Researcher: The target is a YbjN domain-containing protein from Actinomycetota, possibly just one domain of it.

Target sequence: MDDAPPLTPQQRSAVQTLITDWLAARLADNPVLASVEYDADPSLNQHRWLARLLGEEKESIMLHFTLKQRMVHFETYVLAQPEENHAAFYEYFLRRNRKLAGAAFSIGHEDAVYLTGALPAAEVNEATLDRILGTFWVAVEDCFQPALRIGFASRFKK

Starting minibinder: MEEEEEEEEELEYRSRLRFQLRALKKMFKDAGISKEVADEVFEAIESSGENVSQHFVNMLAEQALLDNYFKKKKKR

Backbone model:
Amino acid sequence: MDDAPPLTPQQRSAVQTLITDWLAARLADNPVLASVEYDADPSLNQHRWLARLLGEEKESIMLHFTLKQRMVHFETYVLAQPEENHAAFYEYFLRRNRKLAGAAFSIGHEDAVYLTGALPAAEVNEATLDRILGTFWVAVEDCFQPALRIGFASRFKK
Amino acid sequence: MEEEEEEEEELEYRSRLRFQLRALKKMFKDAGISKEVADEVFEAIESSGENVSQHFVNMLAEQALLDNYFKKKKKR
């Protein structure tokens, strides 16, 4: 398996600091990044960041980062369960998955579509974080209006 | 025994709920969601009591944003 061993406390702290500093830097120099919230939960042994990205199609893209024992997880809610054309709607996202690396669209809670990915914590650095940010932003931006025109088609009728 | 597992899941959801609510307030402010819409969302969350899940909060927030998206589409 590709599971790395659990990080030592020092290694986890270094990854936490790296993600925090990276987000602070992007908040200062990337106009797409509008805000960052951070939370540590000692009872769950997790660190969490919520980054709000600005999209042209999806105005607010909320990207969750979660640092666990061995992995960093990335997640964003893409779209609610559709109002119609369910099969075509979900098929669209399955076909989009072929264009992704390190992330995938999936059906999650309440049958909403999420985009998720994970990376071993030991592989986290500025380059991999930059790639994740860009991948998620572009993937959501590319799918948002086409998916709405499928699953919420009646909303476009006047 | 099995209640212990249910309690751990509940604590996890409550922890994520508090984090989500803090972020949601900032998100609504930054996105320009009207105070009236934001208040309705937070009132719905509060009236649901301790059984509010993070997915329910997520659904309400994203529905408000989606409705705002379609409002903008209807304006010239």

Modeller: Every structure and binding outcome here comes from computation rather than experiment.

Researcher: Is the binder swap S15R deleterious to binding?

Modeller: No, it is predicted to be neutral. S15 hydrogen-bonds to the target's R48, while arginine finds no lasting partner, so that bond seems dispensable. The starting sequence remains our working design, the best so far.

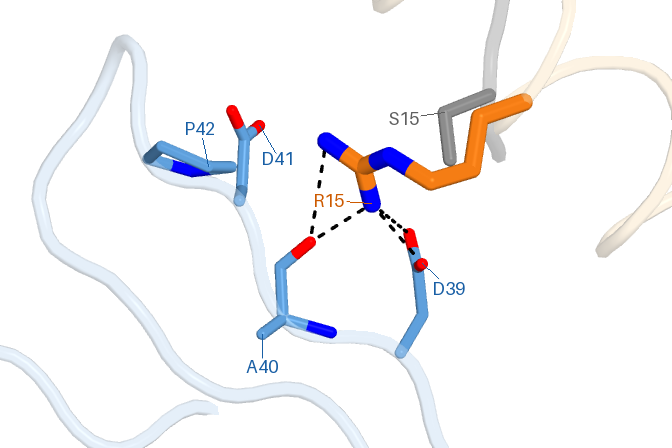
S15R near target D39, A40, D41 and P42, with the old binder overlaid on the new pose, the old side chain gray, the new orange and target residues blue. The close-ups each come from a single predicted structure, whose polar contacts are dashed; only those that persist from model to model count as bonds in the text.

Researcher: Does K26Q improve binding, or is it a liability?

Modeller: Neither, in the prediction. K26, on the binder's first helix, touches target S35 and forms a salt bridge with E37. Uncharged glutamine keeps neither contact, apparently at little cost. K26 stays.

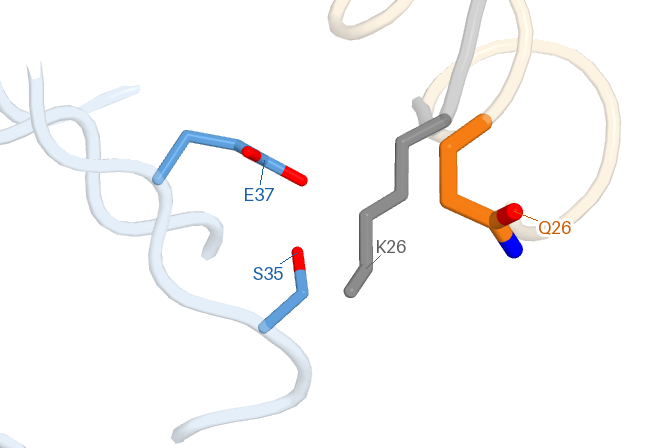
K26Q with target S35 and E37.

Researcher: Say whether E12K hurts or helps.

Modeller: Neither is expected. E12, earlier on that helix, rests against target L44, and lysine makes no consistent contact. Tolerating a charge reversal suggests this position contributes little. We keep E12.

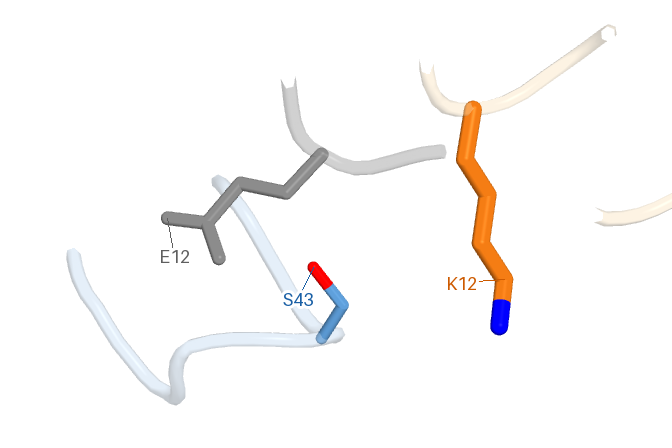
E12K near target S43, with the old binder overlaid on the new pose.

Researcher: Would M59H make the binder better?

Modeller: Probably, yes: predicted binding improves. M59, on the binder's third helix, has no stable target partner. Histidine hydrogen-bonds to target Y77 and lies against both Y77 and E110. Its polar ring plausibly suits this patch because it offers a flat surface along with hydrogen bonding that methionine largely lacks. M59H enters the working design.

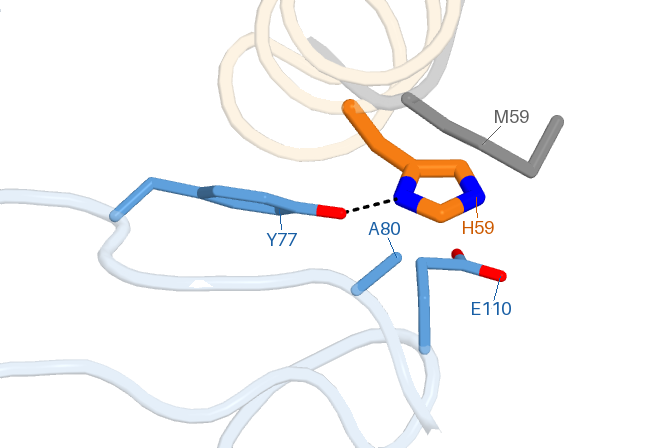
M59H with target Y77, A80 and E110.

Researcher: Does the binder bind better with V52A?

Modeller: No, it is modelled as about the same. Neither valine nor the smaller alanine engages the target from this binder loop, so the candidate is set aside.

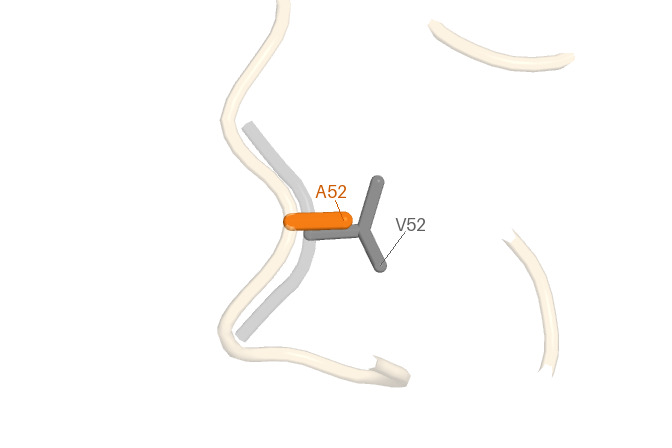
V52A, with no target residue near enough to draw.

Researcher: Is the L66V variant predicted to bind more strongly?

Modeller: No, it appears to bind more weakly. L66, on the third helix, nestles among the target's hydrophobic L79, L148 and F152. With valine, the binder's placement is too uncertain to read contacts from. Valine is shorter and less favorable in helices, and either could matter. L66 stays.

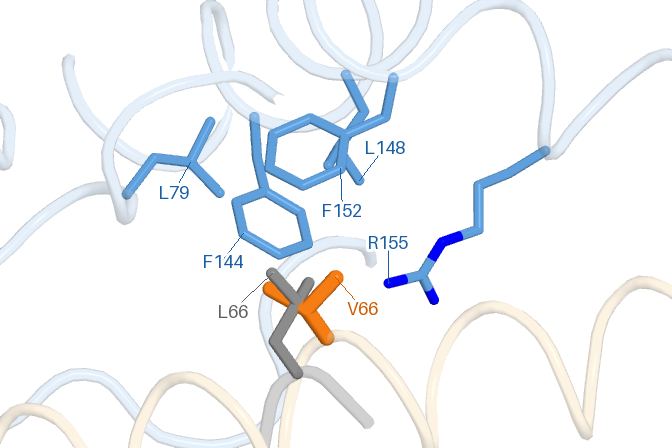
L66V with target L79, F144, L148, F152 and R155.

Researcher: Is L24I deleterious?

Modeller: No, it is predicted to be highly advantageous. Yet neither leucine nor isoleucine at this first-helix position holds a target contact, so the contacts don't explain the gain. A change in the binder's internal packing is possible, but that is conjecture. L24I joins M59H in the working design.

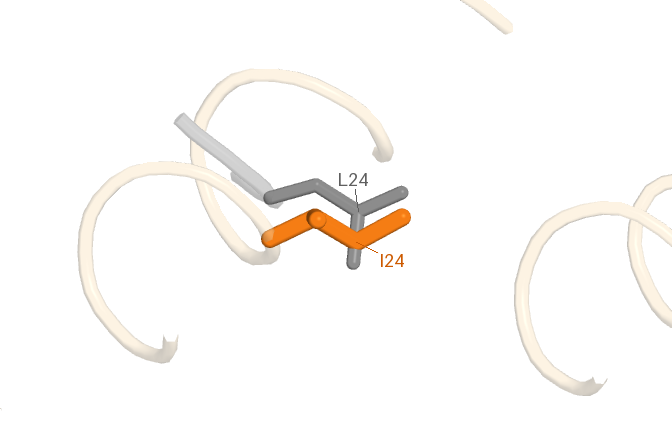
L24I, with no target residue near enough to draw.

Researcher: Is L66I an improvement or a liability?

Modeller: A predicted liability. Isoleucine keeps target L79 and F152 and reaches A80, but loses L148. Elsewhere, binder K72 gains contact with target E59, while binder F19, M27 and H55 lose touch with target R48, R52 and Y114, respectively. Isoleucine is leucine's size but, like valine, branches next to the backbone, so shape seems to matter here. We keep leucine.

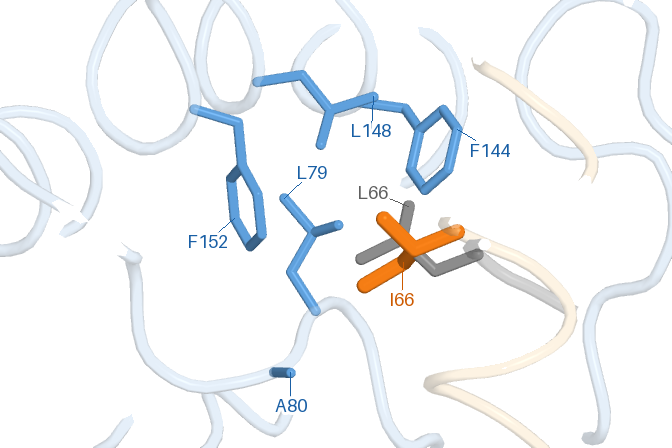
L66I with target L79, A80, F144, L148 and F152.

Researcher: Tell me whether F19M hurts or helps.

Modeller: It helps predicted binding. On the first helix, methionine covers the same target residues as phenylalanine: E37, Y38, D39, R48 and L50. Binder S15 also gains contact with target D39, and binder Q54 now touches and hydrogen-bonds to target H64. A flexible chain may settle onto this partly charged surface more easily than a rigid ring. F19M is carried forward.

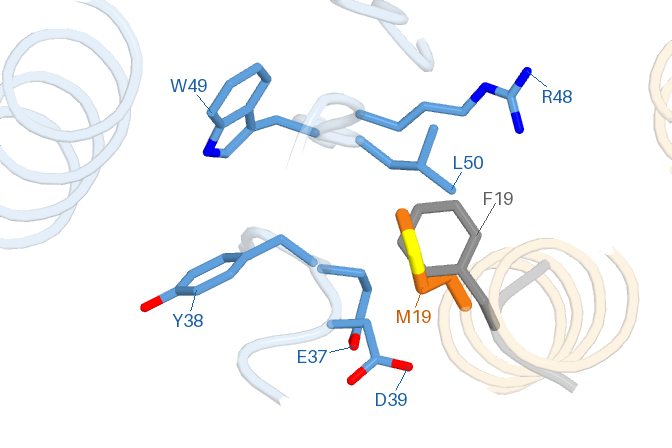
F19M with target E37, Y38, D39, R48, W49 and L50.

Researcher: Would E12Y make a better binder?

Modeller: Probably not; the prediction looks unchanged. Glutamate only grazes target L44, whereas tyrosine leans on L44 and H47. Binder Q54 loses its hydrogen bond to target H64. As with lysine, there is no net benefit, so E12 stays.

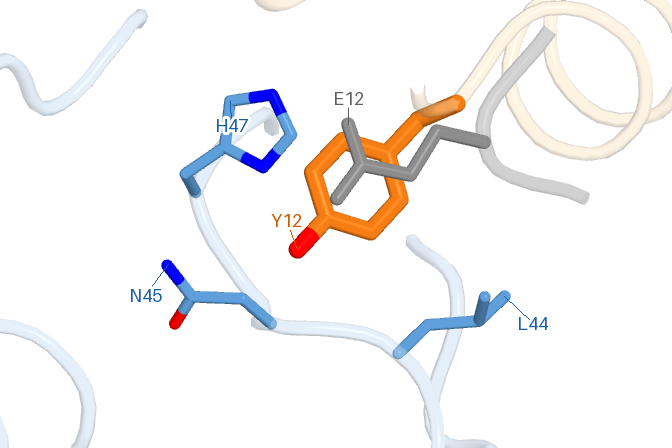
E12Y with target L44, N45 and H47.

Researcher: Is binding better with N58E?

Modeller: No, computed binding is about the same. N58, on the third helix, just brushes target H64 and Y77. The longer glutamate reaches both and hydrogen-bonds to H64, but brings its negative charge near target E75. Repulsion may cancel the gain. N58 is retained.

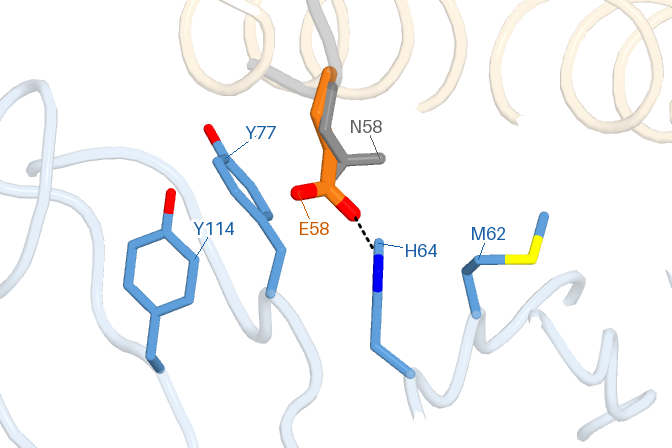
N58E with target M62, H64, Y77 and Y114.

Researcher: Is the A31L candidate predicted to bind more tightly?

Modeller: No, it appears comparable. Alanine, on the first helix, scarcely reaches target E59. Leucine sits against it, and binder D30 gains packing against target R52. A charged loop residue probably offers little to a hydrophobic side chain. We keep A31.

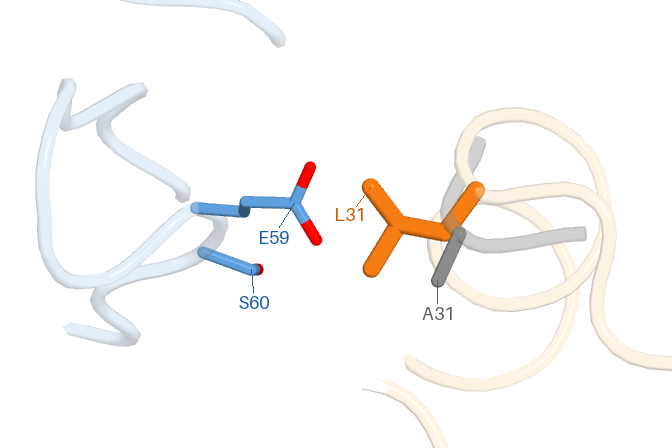
A31L with target E59 and S60.

Researcher: Is R16E deleterious?

Modeller: No, it comes out neutral in the prediction. R16, on the first helix, lies against target R48, positive beside positive. Glutamate removes that pairing and hydrogen-bonds to target H47. However, binder Q54 loses target H64, and binder K73 approaches the like-charged target R149. These changes may offset each other. R16 stays.

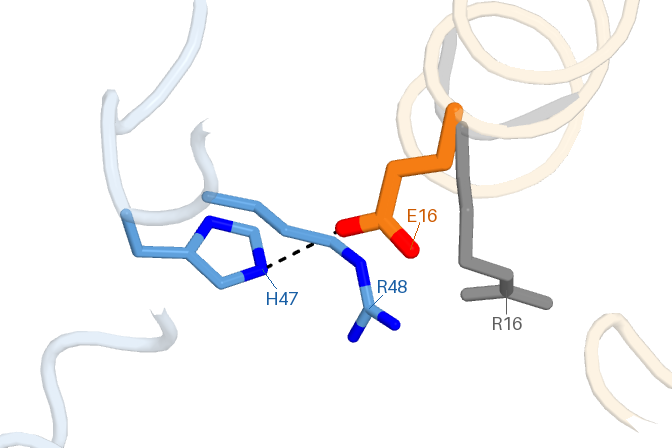
R16E with target H47 and R48.

Researcher: Does F70L improve binding, or is it a liability?

Modeller: It is a large predicted liability. F70, on the third helix, spans target L148, F152, R155 and F156. Leucine retains only R155 and F156. Binder S15 also loses target D39, and binder Q54 its hydrogen bond to target H64. The broad aromatic ring is probably needed to cover this largely hydrophobic patch, so F70 stays.

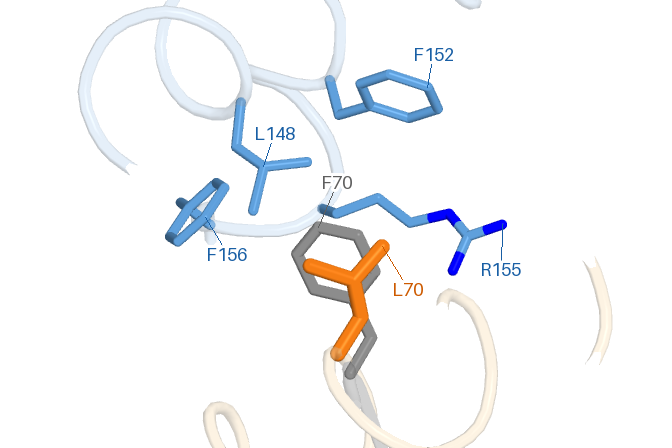
F70L with target L148, F152, R155 and F156.

Researcher: Say whether R16Y hurts or helps.

Modeller: Neither, as modelled. Tyrosine keeps arginine's contact with target R48 without the charge, adds L50 and hydrogen-bonds to H64. Binder K73 reaches target F156, but binder Q54 loses H64, so that histidine essentially trades partners. The working design is unchanged.

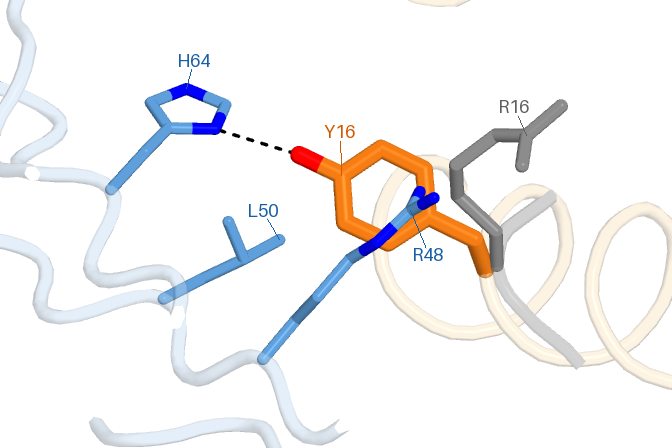
R16Y with target R48, L50 and H64.

Researcher: Would R16D make the binder better?

Modeller: Probably not; predicted binding looks unchanged. Like glutamate, aspartate leaves target R48 and hydrogen-bonds to H47. Binder E12 also meets H47, while binder Q54 again loses target H64. Positive, negative and aromatic side chains fare alike here, suggesting that the charge beside R48 isn't limiting. R16 remains.

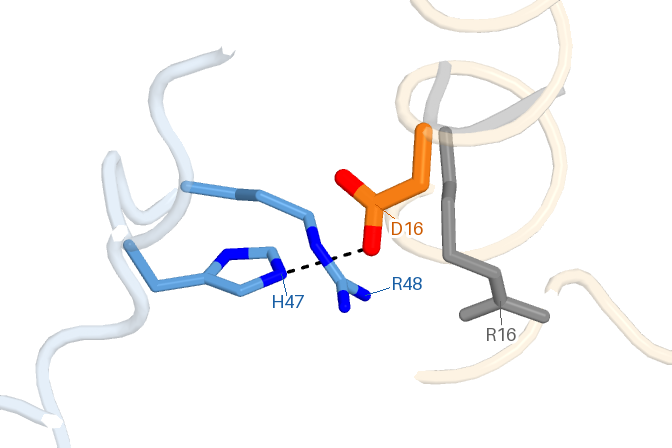
R16D with target H47 and R48.

Researcher: Which design is best overall?

Modeller: The one carrying M59H, L24I and F19M. Its modelled interface is confident, and it is predicted to bind far better than the start.

Final sequence: MEEEEEEEEELEYRSRLRMQLRAIKKMFKDAGISKEVADEVFEAIESSGENVSQHFVNHLAEQALLDNYFKKKKKR

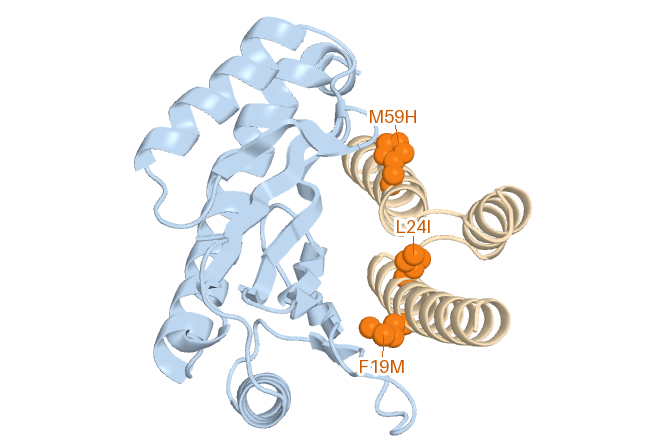
The final complex, with the target pale blue, the binder pale orange and side chains that differ from the start as orange spheres.

Researcher: What does this target want from a binder?

Modeller: The predictions favor leucine at binder position 66 and phenylalanine at 70, covering the target's hydrophobic patch around L148 and F152. They favor histidine at 59, hydrogen-bonding to target Y77, and flexible methionine at 19, lying across target E37 to D39, R48 and L50. Isoleucine is strongly preferred to leucine at 24, for reasons the contacts leave open.

Binder H55 and Y69 add hydrogen bonds and packing, and binder D30, E62, D67 and K72 form salt bridges with target R52, K58, R155 and E59, respectively, though no swap tests these.

The predictions argue against side chains branched next to the backbone at 66, and against shrinking F70 to leucine. They also give little reason to chase extra contacts at 12, 16, 31 or 58, where new partners bring no net gain.